Researcher: The binder covers a largely hydrophobic surface of the TadE-like domain-containing protein from Polymorphobacter multimanifer, formed by a helix and nearby loops.

The target sequence is: MMLFLTGTIQYGFMMFTYNSMLTAARAGARFAALGGANNAAVTTMVQGLLPGWVAPGDIEVTSSVVNGNQVRVNVTIPASASTVLRFGPMPETLRADVVMLQES

The starting 92-residue minibinder is: SRAKSLSVLKKVAGVVINNPGMSDPFVAHVLKMLDLAILQVAIFFPGYPDYIKRMRSYNSRAKKALKDGADKKKIRKAERKLLKVAEELEAQ

In silico complex, binder last:
């Protein structure tokens, strides 16, 4: 019983954090694809869209142009940053990776 | 264990208390996780229904305040009171 409920709480935080990372990466990619952003501006936007329990220093954001016409945004955190509990196994990192066509 | 169940509860409540700038969807998620943490404490403390009822009442108050768009200080205040109930239970 204890293992199940504690694990559910840990996994619930991790899943919610990951969904937020996807949302933030999409927002960052859309912002960069409109031609208005450098990597620092994308990073600031993504950091503002992640849950408050994720320490800003744990958030790694990269934004680059790929294939000449696409913007790629990657958001990476340690998995431990995604939850307030350290119960049982978890991956080392969580990573959200989004690609969008660049606006001309 | 009893001690672990209270430790988990305190950590989850602390997320709301220690992060005053969280947007409503994040706060709502933490309050849902807190319901699970209270359930876990109830399982390990079956002889203390009044304490469990008080904790559930404060979490329900926090959820209503969030739904009503109240100042988030009211949500944090409710969760600090929830923590005090948990501390009282721990002392039993």
């Amino acid at each position: 019983m204890m293992l199940f409920l504690t694990g559910t709480i840990q996994y619930g935080f991790m899943m919610f954090t990951y969904n937020s990372m996807l949302t933030a990466a999409r927002a960052g990619a859309r912002f960069a694809a409109l031609g208005g952003a450098n990597n620092a501006a994308v990073t600031t936007m993504v950091q503002g869209l992640l849950p408050g329990w994720v320490a800003p220093g744990d958030i790694e954001v990269t934004s680059s142009v790929v294939n000449g016409n696409q913007v790629r945004v990657n958001v990476t955190i340690p998995a431990s940053a995604s939850t307030v509990l350290r119960f049982g196994p978890m991956p080392e990192t969580l990573r959200a990776d989004v690609v969008m066509l660049q606006e001309s | 264990s009893r001690a672990k169940s209270l430790s988990v509860l305190k950590k989850v409540a602390g997320v709301v208390i220690n992060n005053p700038g969280m947007s409503d969807p994040f706060v709502a998620h933490v309050l849902k996780m807190l319901d699970l943490a209270i359930l876990q404490v109830a399982i390990f403390f079956p002889g203390y229904p009044d304490y469990i009822k008080r904790m559930r009442s404060y979490n329900s108050r926090a959820k209503k305040a969030l739904k009503d768009g109240a100042d988030k200080k009211k949500i944090r205040k409710a969760e600090r009171k929830l923590l005090k109930v948990a501390e009282e239970l721990e002392a039993q």

Modeller: All structures and binding effects here are computed, and none is measured. The binder's first two helices and their connecting loop meet the target's helix from Met2 to Phe16, along with its loop residues around Trp53 and Leu85.

Researcher: The first round mutates the binder with p.Ser1Arg, p.Phe26Tyr and p.Ala37Glu. What happens?

Modeller: The variant is far inferior to the start by the score. Tyr26 keeps phenylalanine's contacts and adds hydrogen bonds to target Ser20 and the Leu49 backbone. However, Glu37 presses against the target's Ile9, and binder Gln40 loses its bond to the target's Thr6 backbone. Charge beside a hydrophobic side chain may be costly, though no mutation is isolated.

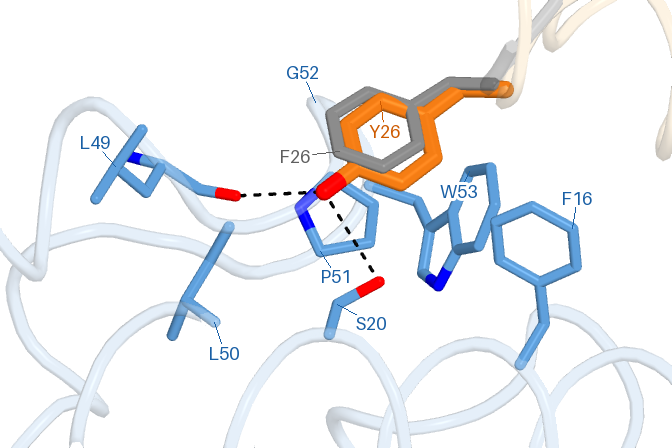
Close-up of p.Phe26Tyr near target Ser20, Leu49 and Trp53, with the old side chain gray, the new one orange and target residues blue. Here and below, any dashes link polar atoms that lie close in one sampled model; only those that persist from model to model count as bonds in the text.

Researcher: What about p.Val30Glu, p.Leu39Met and p.Gln40Arg?

Modeller: By the score, they are far inferior, and the binder cannot be placed reliably. Val30 originally touches target Phe13 and Trp53, Leu39 touches Leu5, and Gln40 hydrogen-bonds to Thr6. Putting charges into those sites plausibly disrupts the fit.

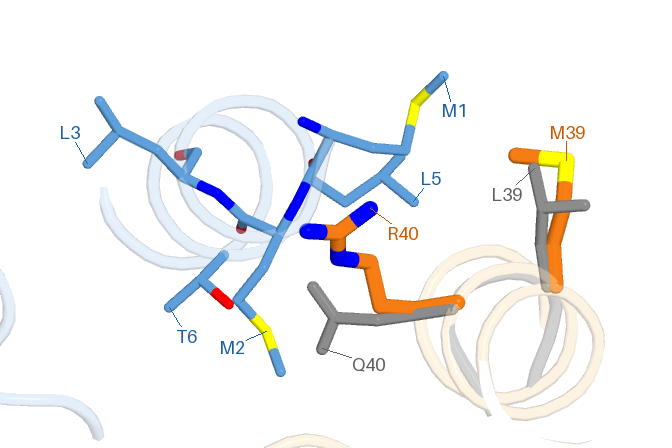
p.Gln40Arg and p.Leu39Met, overlaid on the earlier pose, near target Met2, Leu5 and Thr6.

Researcher: And p.Lys4Met alone?

Modeller: The score is about level. This first-helix position exchanges target Met2 for Thr6 and Phe87, while binder Gln40 also loses touch with Met2. Contacts shift without an evident gain.

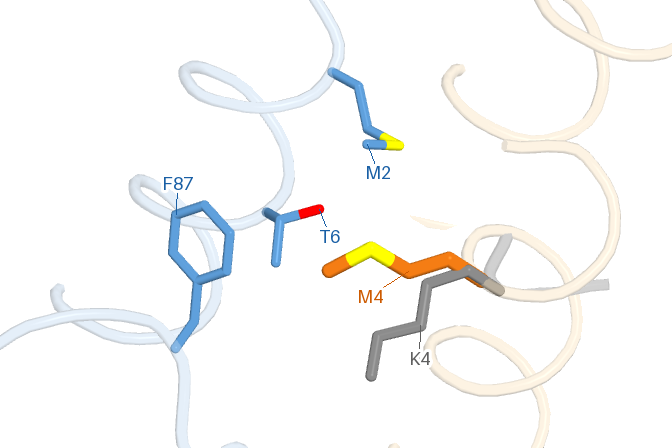
p.Lys4Met with target Met2, Thr6 and Phe87.

Researcher: How do p.Met22His, p.Val30Phe and p.Phe44Gln fare?

Modeller: They are far inferior by the score, with no dependable binding arrangement. Met22 against target Gly52 and Trp53, and Phe44 against Met2, both give way to more polar residues. Phenylalanine may also crowd valine's place by target Phe13 and Trp53. Any of these could contribute.

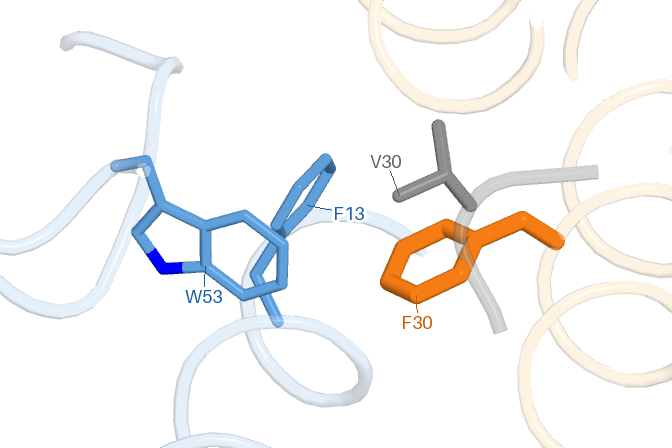
p.Val30Phe with target Phe13 and Trp53.

Researcher: What does p.His29Phe do?

Modeller: It is superior by the score and becomes the best design so far. In the second helix, histidine touches target Gly12, Phe13 and Phe16 and hydrogen-bonds to the Gly12 backbone. Phenylalanine gives up that bond, keeps those neighbours and reaches Trp53, although binder Met33 loses Gly12. A nonpolar ring apparently suits this aromatic patch better.

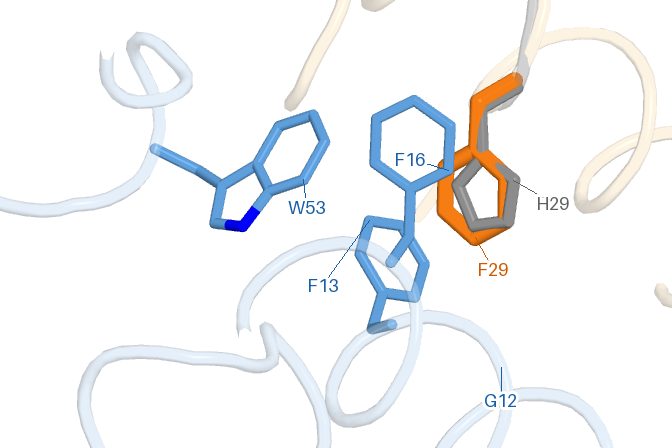
p.His29Phe with target Gly12, Phe13, Phe16 and Trp53.

Researcher: From that design, what comes of p.Phe26Arg, p.Phe29Gly and p.Ala37Thr?

Modeller: The result is far inferior by the score, and its placement is uncertain. Both rings facing target Phe16 and Trp53 disappear, and position 37, at the fringe of target Ile9, grows. Arginine brings charge to a greasy surface and glycine can destabilize a helix, but their effects are not separated.

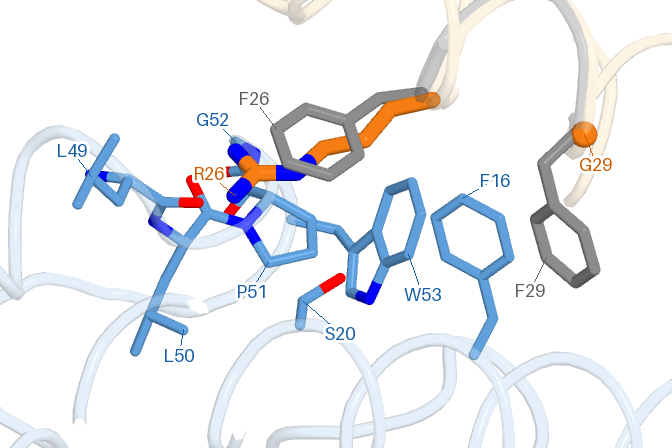
p.Phe26Arg and p.Phe29Gly, overlaid on the earlier pose, near target Phe16, Pro51 and Trp53.

Researcher: Consider p.Lys4Leu, p.Ser7Asp and p.Met22Leu.

Modeller: They roughly tie with the best design so far by the score. Leu4 still meets target Met2, Leu22 still meets Gly52 and Trp53, and position 7 has no lasting target contact either way. None is kept.

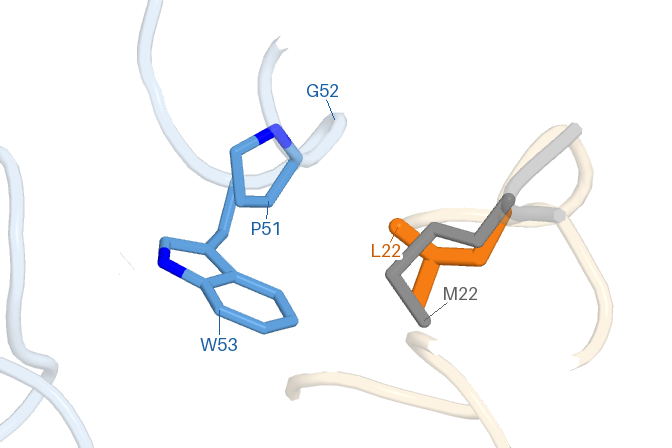
p.Met22Leu with target Pro51, Gly52 and Trp53.

Researcher: What about p.Val12Pro, p.Ala37Ser and p.Gln40Met?

Modeller: The score marks them as far inferior, and no convincing complex emerges. Proline replaces a valine touching target Phe13 and may distort the first helix. Ser37 adds polarity near target Ile9, while methionine cannot reproduce glutamine's hydrogen bonds to Thr6. The blame cannot be apportioned.

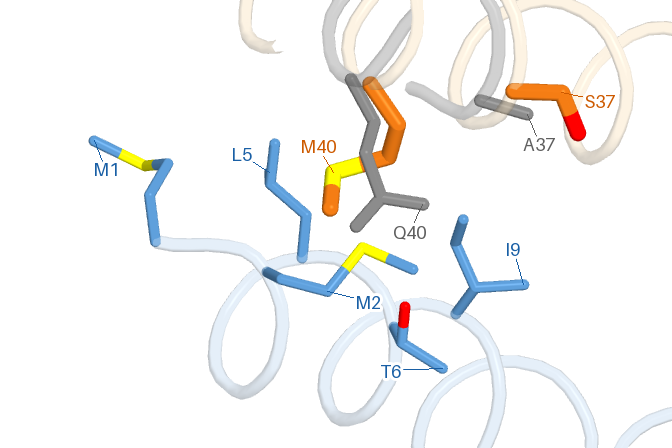
p.Gln40Met and p.Ala37Ser, overlaid on the earlier pose, near target Leu5, Thr6 and Ile9.

Researcher: And p.Lys4Leu by itself?

Modeller: It is essentially unchanged by the score. Both side chains touch target Met2, perhaps because lysine's hydrocarbon stem already serves as well as leucine.

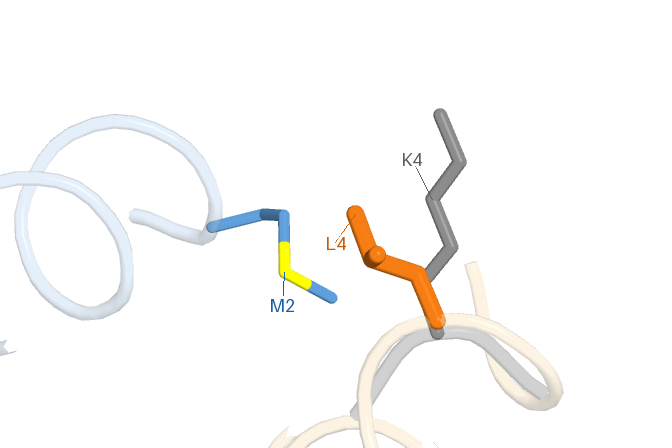
p.Lys4Leu with target Met2.

Researcher: How does p.Met22Leu do alone?

Modeller: It is also on a par by the score. Either hydrophobic residue in this loop covers target Gly52 and Trp53, so methionine stays.

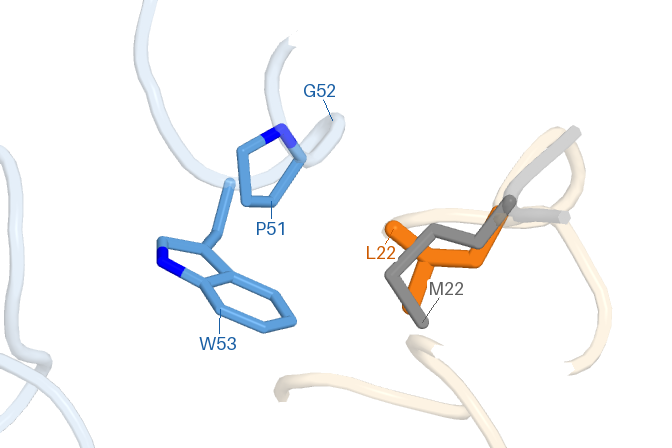
p.Met22Leu with target Pro51, Gly52 and Trp53.

Researcher: Suppose p.Ala3Ser, p.Met22Leu and p.Phe26Ala come together.

Modeller: That design is superior by the score, and all three carry forward. Ala26 retains target Phe16 and Trp53 but relinquishes Leu50 and Pro51, and binder Lys4 eases away from Met2. Leu22 keeps its partners and is neutral alone, while position 3 stays off the interface. A smaller residue 26 may let the helix settle better, but it is not tested alone, and the contacts do not explain the gain.

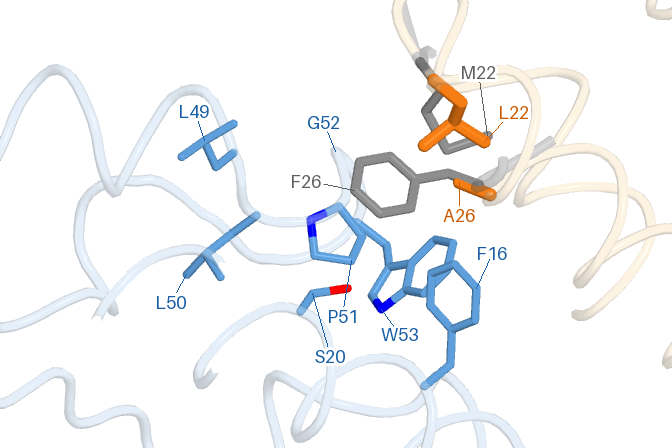
p.Phe26Ala and p.Met22Leu with target Phe16, Leu50, Pro51, Gly52 and Trp53.

Researcher: On that background, what do p.Lys4Leu, p.Ile43Leu and p.Gly47Lys give?

Modeller: They are comparable by the score and are not retained. Leu4 meets target Met2 and Phe87, where lysine only grazes Met2. Leu43 touches target Met1 as isoleucine does, and loop position 47 stays clear. The added contact brings no evident benefit.

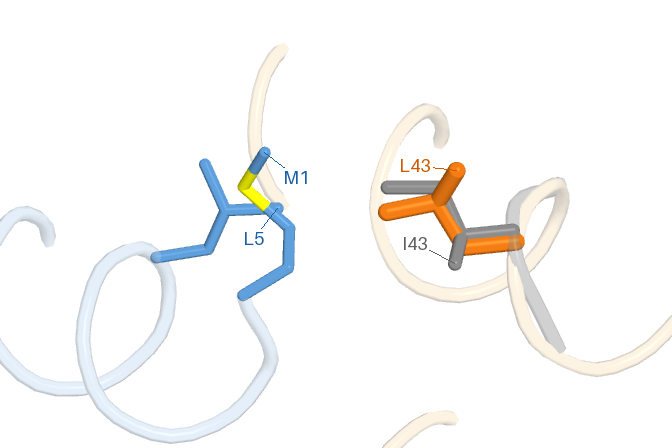
p.Ile43Leu with target Met1 and Leu5.

Researcher: What about p.Pro49Lys?

Modeller: The score hardly distinguishes it from the best design so far. Neither residue at this third-helix position engages the target, which probably explains the tie.

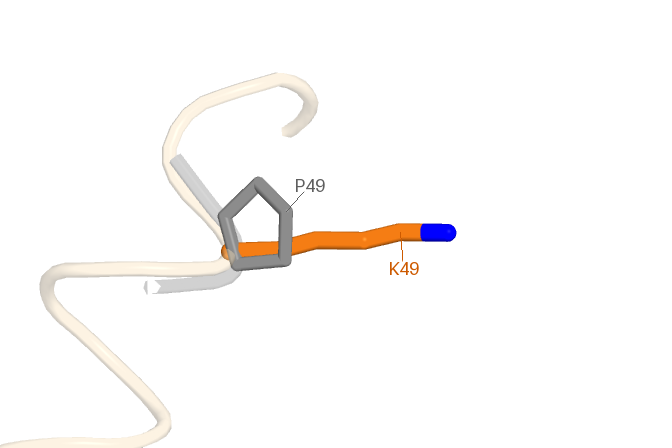
p.Pro49Lys, with no target residue close enough to draw.

Researcher: And p.Ser7Asp?

Modeller: It is about even by the score. Like serine, aspartate finds no consistent partner on the target, so Ser7 remains.

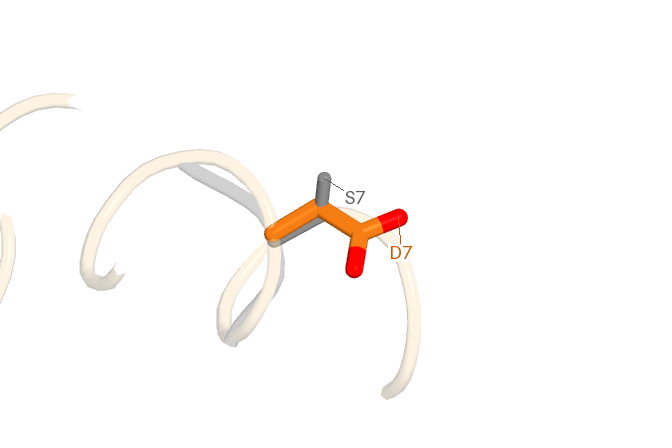
p.Ser7Asp, with no target residue near enough to show.

Researcher: How do p.Ala26Leu, p.Phe29Leu and p.Met33Tyr compare?

Modeller: By the score, they are far inferior. Leu26 keeps target Phe16 and Trp53, and Tyr33 adds Gly12 to Ile9 and Phe13. But Leu29 merely brushes Phe16, giving up the ring's broad contact, and binder Leu22 and Val30 both lose Trp53. Losing the ring, adding bulk on either side, or both may unseat this region.

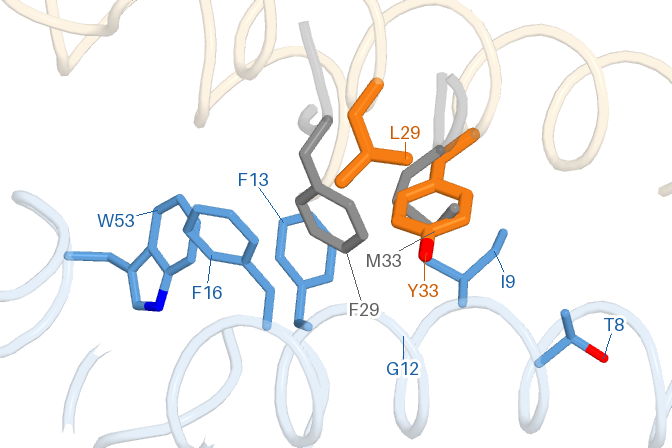
p.Met33Tyr and p.Phe29Leu with target Ile9, Gly12, Phe13, Phe16 and Trp53.

Researcher: What happens with p.Lys4Leu, p.Val15Ala and p.Pro25Asp?

Modeller: This combination is superior by the score and is kept. Leu4 reaches target Met2 and Phe87. Ala15 retains Phe13 and Trp53 but loses Val84, and Asp25, like proline, only skims Phe16. Binder Asn19 gains target Gly52 and Leu22 gains Pro51, while Leu39 loses Leu5. Since Leu4 makes little difference in earlier rounds, the others may help the binder's loop settle, though neither is isolated.

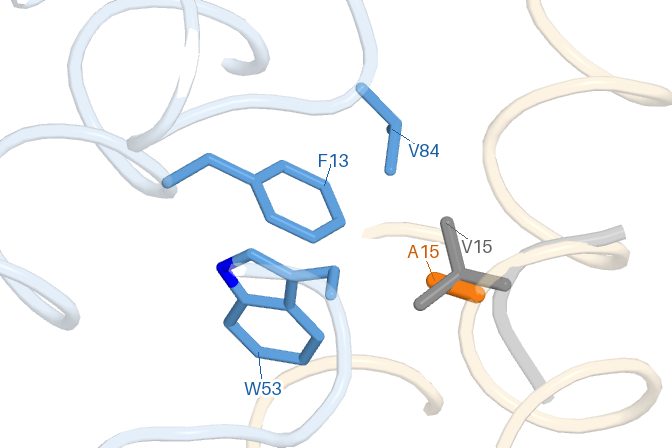
p.Val15Ala with target Phe13, Trp53 and Val84.

Researcher: Which design is best overall?

Modeller: That one, which is far superior to the start by the score and has a confidently predicted interface. It carries p.Ala3Ser, p.Lys4Leu, p.Val15Ala, p.Met22Leu, p.Pro25Asp, p.Phe26Ala and p.His29Phe.

Its sequence is: SRSLSLSVLKKVAGAVINNPGLSDDAVAFVLKMLDLAILQVAIFFPGYPDYIKRMRSYNSRAKKALKDGADKKKIRKAERKLLKVAEELEAQ

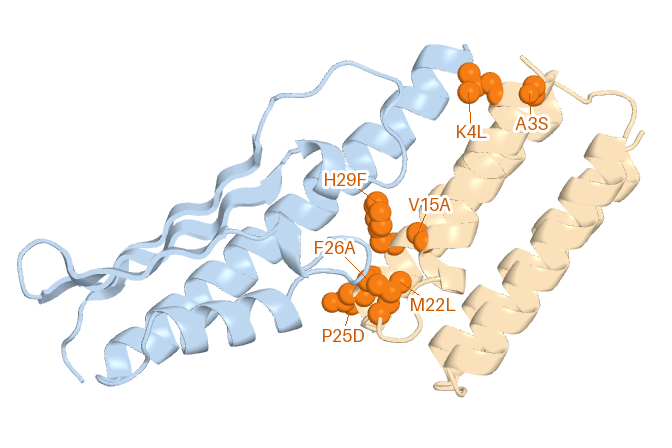
The whole final complex, with the target pale blue, the binder pale orange and side chains that differ from the start as orange spheres.

Researcher: What does this target want from a binder?

Modeller: The predictions favor a close hydrophobic fit around the target's Phe13, Phe16 and Trp53. Phenylalanine at binder position 29 has the clearest support, as the only gain from a single mutation. Around it sit Val12, Val30 and Met33, small alanines at 15 and 26, and leucine or methionine at 22, though the alanines' benefit is inferred from combinations.

Further along, binder Gln40 supplies hydrogen bonds to target Thr6, while nonpolar Leu36, Ile43 and Phe44 cover Ile9, Met1 and Met2. Binder Val8 and Lys11 lie against target Leu85 and Phe87. Position 4 tolerates several side chains, and the substitutions at 7 and 49 matter little.

On evidence from combined mutations, the predictions disfavor charge at 26, 30 or 37, extra bulk at 30 or 33, proline at 12, and giving up Phe29 or Gln40.